# Refining a minibinder against a phage tail terminator protein

The target is a phage tail terminator protein from Erythrobacteraceae, possibly a single domain of it. Its binding site spans exposed strands, a neighbouring helical surface and nearby loops.

Target sequence: MIASQPIADRLREAGCEHVSGLFEFAQLKSPPRALPAHFVIPENERAQGSQRVGAYDQKLTFAFSVVIVMKPAGRAGHAAVDEQLHDEIARVKDALFGWQHPEAASGCFLAGGRLLDIDASALSWAVEFTTHYRERKV

The starting binder had 73 residues, folded into two helices: MESTDEVLEKIEEWQEESDEKFQEFREEFDEKLDEDDEEAQAEAQKEFLEFFDEMLEEFLELLEELYEAAEEG

In silico complex, binder last:
């Protein structure tokens, strides 16, 4: 599995002020006080295609998400929340789509997006990506 | 005027439709990866990005409806 730190660093370079990872996300008991917040979440890793067992060169797909947590609409009004969500999703896409992780053999591909949660305290939305790398047996 | 519950139901329907279509795109993209056809991969990703943007716009419209319904309540 490739490291999440370069992804977090790329997001910070793109202007995401509060980026953390799986451990921080898993330890949340309530929404972070500093919002918007971003979490880099490794999802899975799988062999690509009809690879033969025992091949010396294997292409692996790494899937990850960037979870955006932001305040729901408040006294500032709902138009501001729509714009903020749109802008945060665009920031993540612009930073990562086509960007190549140092350990990867390809740029990141878009894999989807979904609402994770919405309540009075927070809105959470995931932007999903894949990238590929090769694992060789010498 | 729709209630927040009615808009939340629309959002659930949006999520179900969105999940199904994204899964179809992921499966199609995996086929292009298996074939090592870089041109087909790029075309598939262009379609994926266009669909992503369409579904996001739909969600943002529903989100606005949700907040408007909450203001009425």
């Amino acid at each position: 599995m490739i490291a999440s730190q370069p992804i977090a660093d790329r997001l910070r370079e793109a202007g995401c002020e509060h980026v953390s990872g799986l451990f921080e996300f898993a330890q949340l008991k309530s929404p972070p006080r500093a919002l918007p917040a971003h979490f880099v979440i490794p999802e899975n890793e799988r062999a690509q295609g009809s690879q033969r067992v025992g091949a010396y060169d294997q292409k692996l797909t790494f899937a990850f998400s960037v979870v955006i947590v932001m305040k729901p609409a408040g006294r500032a009004g709902h138009a501001a929340v729509d714009e903020q969500l749109h802008d945060e999703i665009a920031r993540v896409k612009d930073a990562l789509f086509g960007w190549q992780h140092p350990e990867a053999a390809s740029g990141c591909f878009l894999a989807g997006g979904r609402l994770l949660d919405i309540d009075a305290s927070a809105l959470s939305w995931a932007v999903e990506f894949t990238t590929h790398y090769r694992e060789r047996k010498v | 005027m729709e209630s927040t519950d009615e808009v939340l139901e629309k959002i659930e329907e949006w999520q179900e439709e969105s999940d199904e279509k994204f899964q179809e795109f992921r499966e199609e993209f995996d086929e292009k990866l298996d074939e090592d056809d870089e041109e087909a991969q790029a075309e598939a990703q262009k379609e994926f990005l266009e669909f992503f943007d369409e579904m996001l716009e739909e969600f943002l419209e529903l989100l606005e409806e949700l907040y408007e319904a909450a203001e009425e309540g």

Each variant was made from the best design so far, called the working design, and compared with it. All structures and outcomes here came from computation, and no affinity was measured.

## 1. F52M/F59S

F52M/F59S greatly underperformed the starting design in silico. In helix 2, F52 had covered target I89, K93, L110, G112, W125 and V127, while F59 lay against target L85, L115 and W125. The variant had no reliable bound structure. Removing both rings probably stripped a largely hydrophobic patch of its cover, although their separate effects were unresolved.

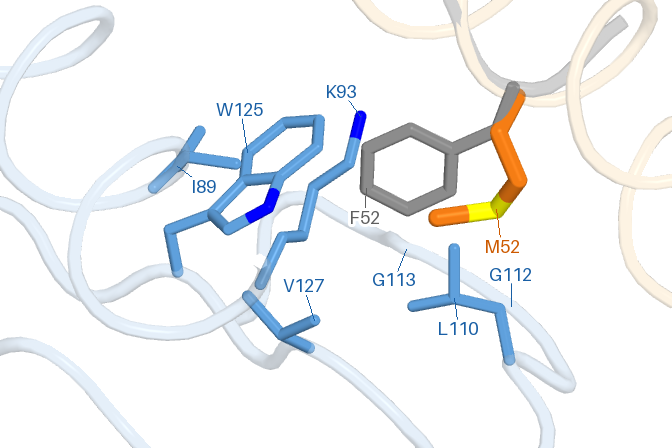
F52M near target I89, L110 and W125, with the old side chain gray, the new one orange and target residues blue. Dashes in these pictures mark polar contacts in a single prediction; only those that persist from model to model count as bonds in the text.

## 2. F48W/E68P

Predicted affinity was far lower with F48W/E68P. F48, in helix 2, had rested on target L110, A111 and G112. Tryptophan kept only L110, adding a hydrogen bond to its backbone. P68 lost contact with target H78, and binder D30 lost its salt bridge to target R46. A bulkier ring or a helix-disrupting proline could have shifted the binder.

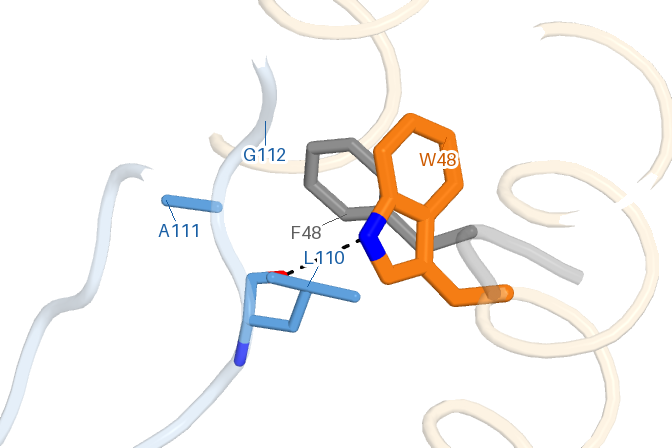
F48W beside target L110, A111 and G112.

## 3. Q15N/L33V

Q15N/L33V left predicted binding about the same, so it was not kept. Both positions lie in helix 1. Like glutamine, N15 touched target R114 and hydrogen-bonded to the backbone of target L115. V33 retained target H132 and exchanged target Q48 for K59. Shorter side chains of similar chemistry apparently sufficed.

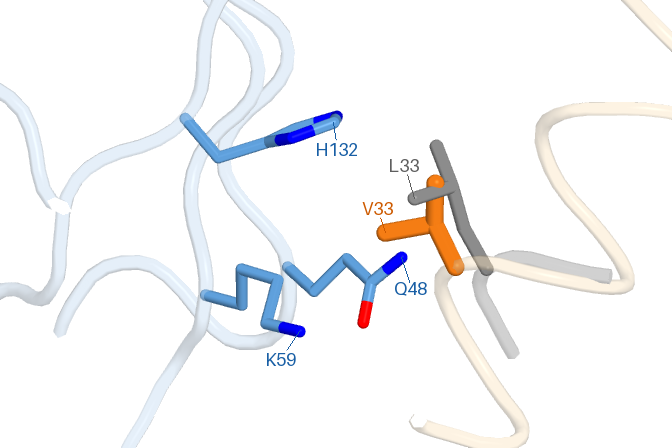
L33V among target Q48, K59 and H132.

## 4. L33Q/Q45W

The L33Q/Q45W variant was expected to be a weaker binder. Polar Q33 gave up leucine's contacts with target Q48 and H132. In helix 2, W45 still touched target F97 and F109 but lacked glutamine's hydrogen bond to the backbone of target L110. Either loss may have mattered, as may the disappearance of binder D30's salt bridge.

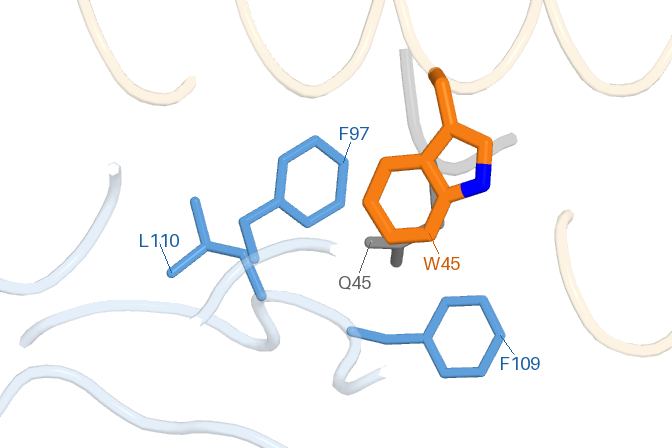
Q45W near target F97, F109 and L110.

## 5. F48L/Y67Q

F48L/Y67Q outperformed the starting design in silico and became the working design. L48 kept target L110 and A111 while releasing G112. Near the end of helix 2, Y67 had leaned on target P72, A73, H78 and V81. Glutamine retained H78 and V81 and hydrogen-bonded to the P72 backbone. An amide may suit this loop edge, but the gain could have come from either substitution.

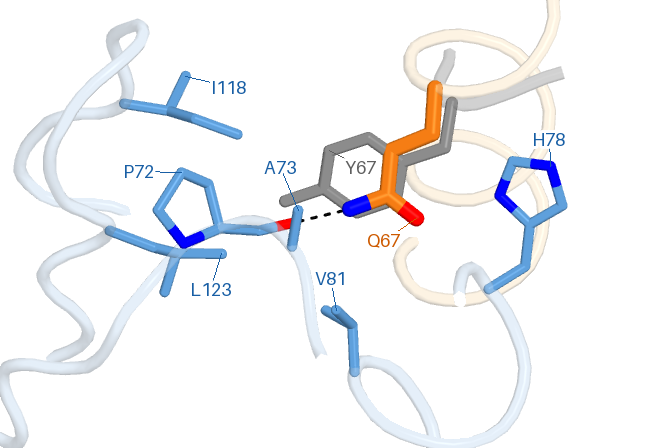
Y67Q near target P72, A73, H78 and V81.

## 6. Q15D

Q15D alone made predicted binding far weaker. Q15 had hydrogen-bonded to the backbone of target L115, whereas the aspartate variant could not be placed with confidence. Because similarly sized asparagine had been tolerated, charge seemed a likelier cause than length. Unlike an amide, a carboxylate cannot donate a hydrogen bond, and it is costly to bury.

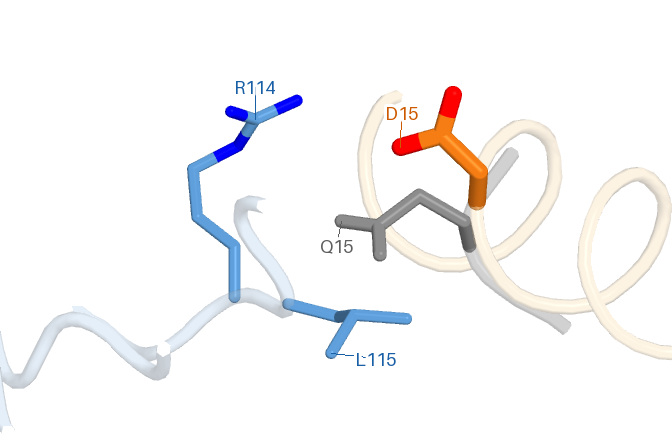
Q15D near target R114 and L115, with the variant superimposed on the earlier design's pose.

## 7. Q15N/F22Q

With Q15N/F22Q, predicted affinity was lower. N15 preserved the backbone bond to target L115. In helix 1, F22 had lain over target G112 and G113, and glutamine touched G112 and hydrogen-bonded to the G113 backbone. Glycines expose a flat surface that a ring covers well. The earlier tolerance of Q15N pointed toward F22Q as the cause, without isolating it.

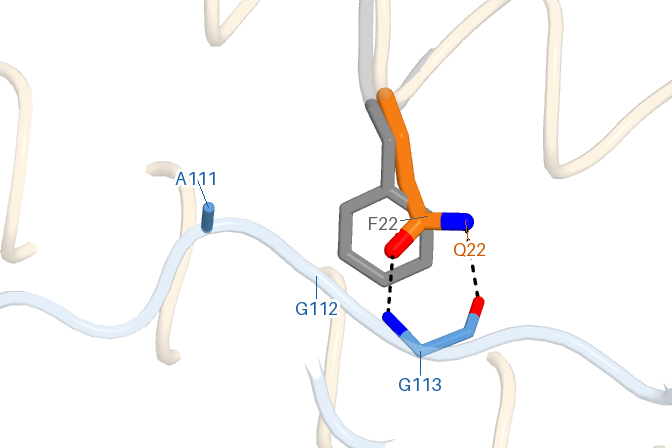
F22Q over target A111, G112 and G113.

## 8. F59V/E68K

F59V/E68K underperformed by a wide margin in silico. Valine reached only target W125, abandoning phenylalanine's contacts with target L85 and L115. K68 still touched target H78, and binder R26 and D30 lost their salt bridges. An underfilled hydrophobic patch was a plausible explanation, though the charge reversal at 68 could have contributed.

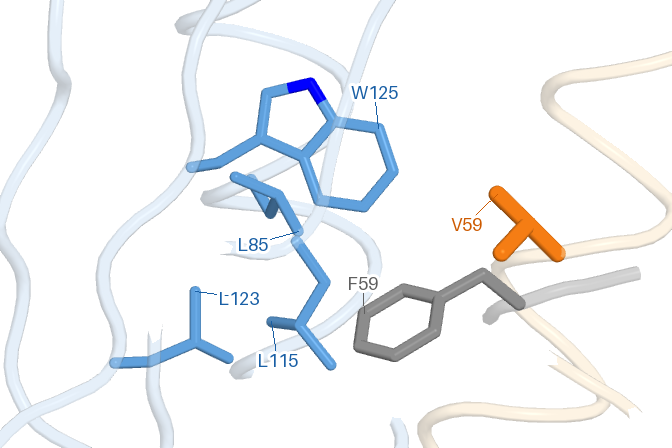
F59V facing target L85, L115 and W125.

## 9. E64A

E64A made little difference to predicted affinity, and the working design stayed unchanged. E64, in helix 2, had sat near the like charge of target D82, while alanine made no lasting contact. The apparent repulsion probably cost little, perhaps because water screened it.

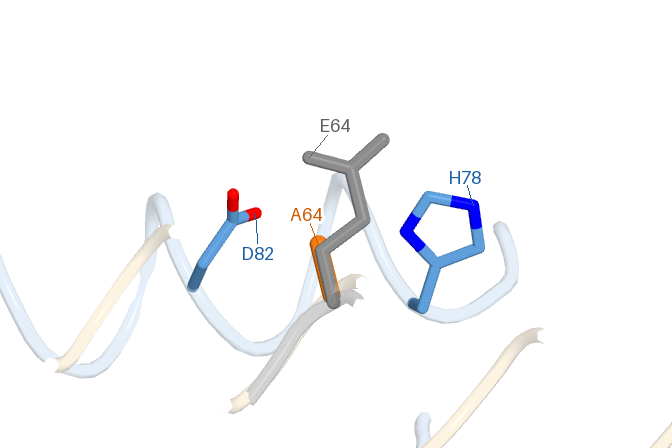
E64A near target H78 and D82.

## 10. L48I/L63H

L48I/L63H performed about as well as the working design in silico and was not adopted. I48 kept target L110 but lost A111. In helix 2, L63 had touched target V81 and L123, whereas histidine hydrogen-bonded to target D82 and met I118. These new interactions may have offset the losses, which included binder Q67's bond to target P72.

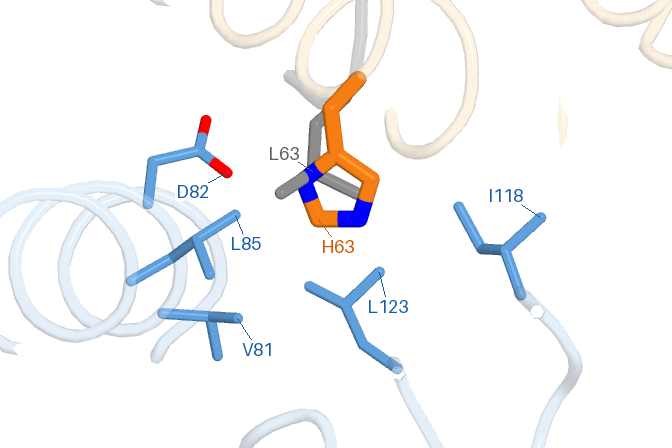
L63H among target V81, D82, I118 and L123.

## 11. Q15L/E68H

Predicted binding was much weaker for Q15L/E68H. Q15 had bonded to the backbone of target L115 and E68 had touched target H78, but the variant yielded no dependable complex. Leucine's side chain cannot hydrogen-bond, which fitted a need for a donor at 15. A contribution from E68H could not be excluded.

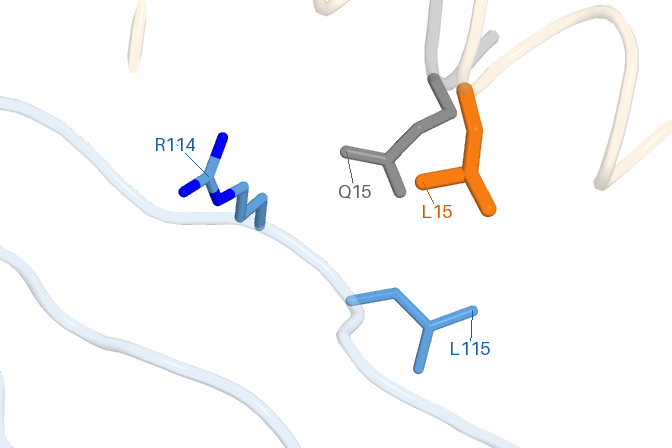
Q15L beside target R114 and L115.

## 12. Q41M

Q41M raised predicted affinity and was carried forward. Q41, early in helix 2, had made no persistent target contact. Methionine reached target F109, and binder D30 and D34 gained contacts with target Q48. This lone substitution probably helped by laying a flexible, nonpolar side chain against an aromatic ring.

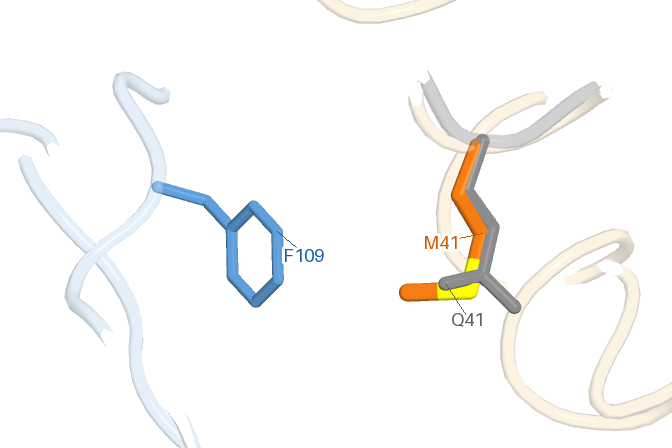
Q41M next to target F109.

## 13. E57D/F59L

E57D/F59L was expected to bind more weakly than the new working design. E57, in helix 2, had only grazed target H86, and aspartate made no stable contact. L59, like valine before it, kept target W125 but missed L85 and L115. Since E57 had been marginal, the missing ring was the likelier cause.

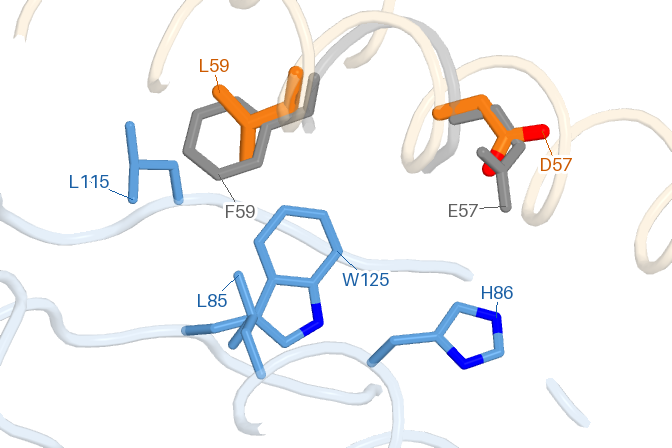
F59L and E57D near target L85, H86, L115 and W125.

## 14. F52N/L56K

F52N/L56K fell far below the working design in silico. F52 had spanned a patch including target I89, L110, G112 and G113. One helical turn away, L56 had touched target I89 and W125. No credible binding arrangement emerged for the variant, probably because a polar amide and a charged amine were poor partners for this nonpolar surface.

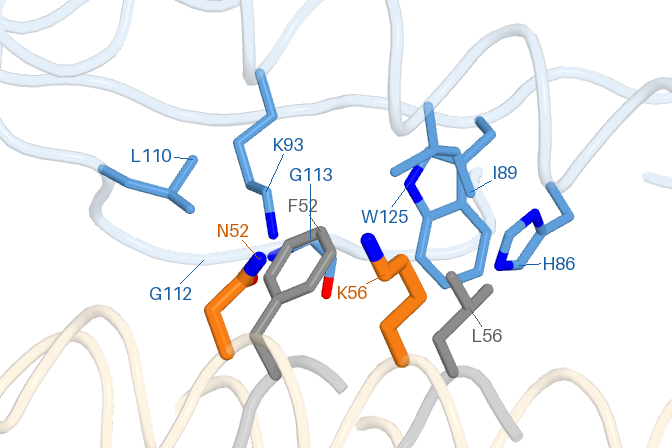
F52N and L56K near target I89, K93, L110 and W125.

## 15. Q15H/E71Y

Predicted affinity dropped with Q15H/E71Y. H15 preserved both the contact with target R114 and the backbone bond to target L115. At the tip of helix 2, Y71 lost glutamate's hydrogen bond to target H78, and binder D30 and D34 lost theirs to target Q48. Those losses may explain the decline, since the contacts at 15 did not.

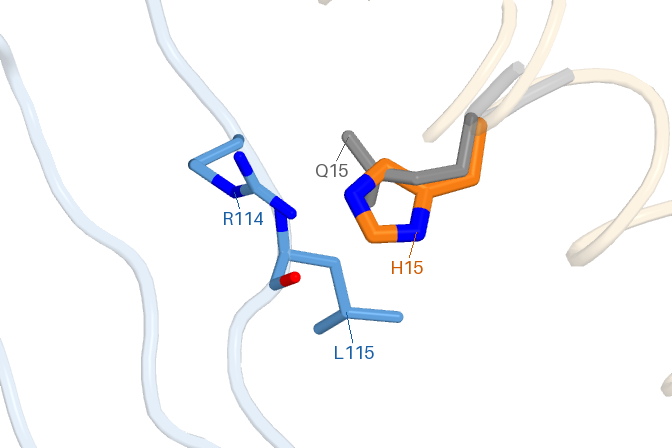
Q15H beside target R114 and L115.

## 16. F22Y/M55A

F22Y/M55A was expected to be a stronger binder and became the working design. F22 had covered target G112 and G113. Tyrosine kept G112, reached target R114 and hydrogen-bonded to the backbone of target A111. In helix 2, A55 gave up methionine's contact with target W125. Binder L8 and I11 gained target I118, while binder R26 lost its bonds to target A111 and E128. Tyrosine's hydroxyl and the room left by alanine may both have helped reseat helix 1.

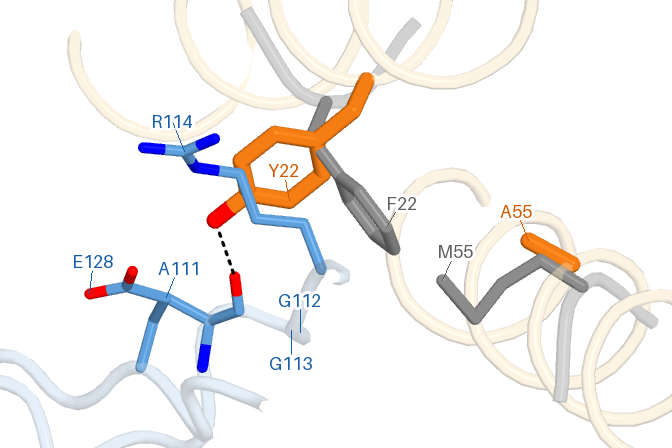
F22Y and M55A with target A111, G112, G113, R114 and E128, the old binder superimposed on the new pose.

## The final design

The best design carried F22Y/Q41M/F48L/M55A/Y67Q. It far outperformed the starting design in silico, with a confidently modelled interface.

Final sequence: MESTDEVLEKIEEWQEESDEKYQEFREEFDEKLDEDDEEAMAEAQKELLEFFDEALEEFLELLEELQEAAEEG

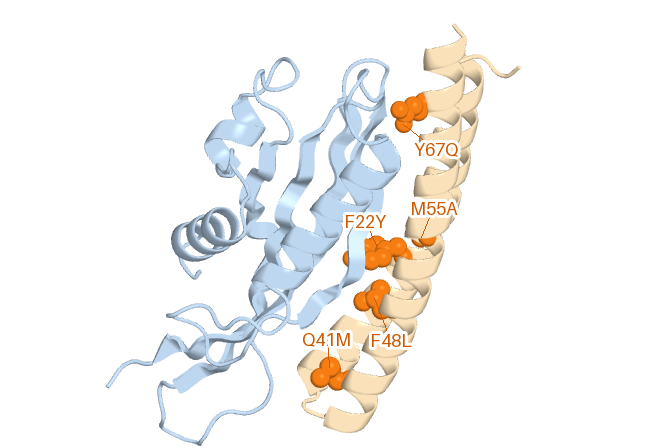
The final complex, with the target pale blue, the binder pale orange and side chains that differ from the start as orange spheres.

## What this target wants from a binder

The predictions favored a hydrophobic core, with binder F52, L56 and F59 covering target L85, I89, G112, G113, L115 and W125. Binder position 22 appeared to suit an aromatic ring over the glycine-rich strand, and methionine at 41 was favored against target F109. Leucine at 48, alanine at 55 and glutamine at 67 were favored only as members of pairs.

Around that core, the models favored a neutral hydrogen-bond donor at binder position 15, facing the backbone of target L115. The final model also retained binder Q45's backbone bond to target L110, and salt bridges from binder D19 to target R114, binder D30 and D34 to target R46, and binder D36 to target K59.

The predictions argued against aspartate at binder position 15 and, from paired substitutions, against smaller or polar residues at 52 and 59 or a charge at 56. Binder positions 63 and 64 seemed more tolerant. Every variant that changed binder E68 fared much worse in silico, but each carried another substitution, so its importance remained uncertain.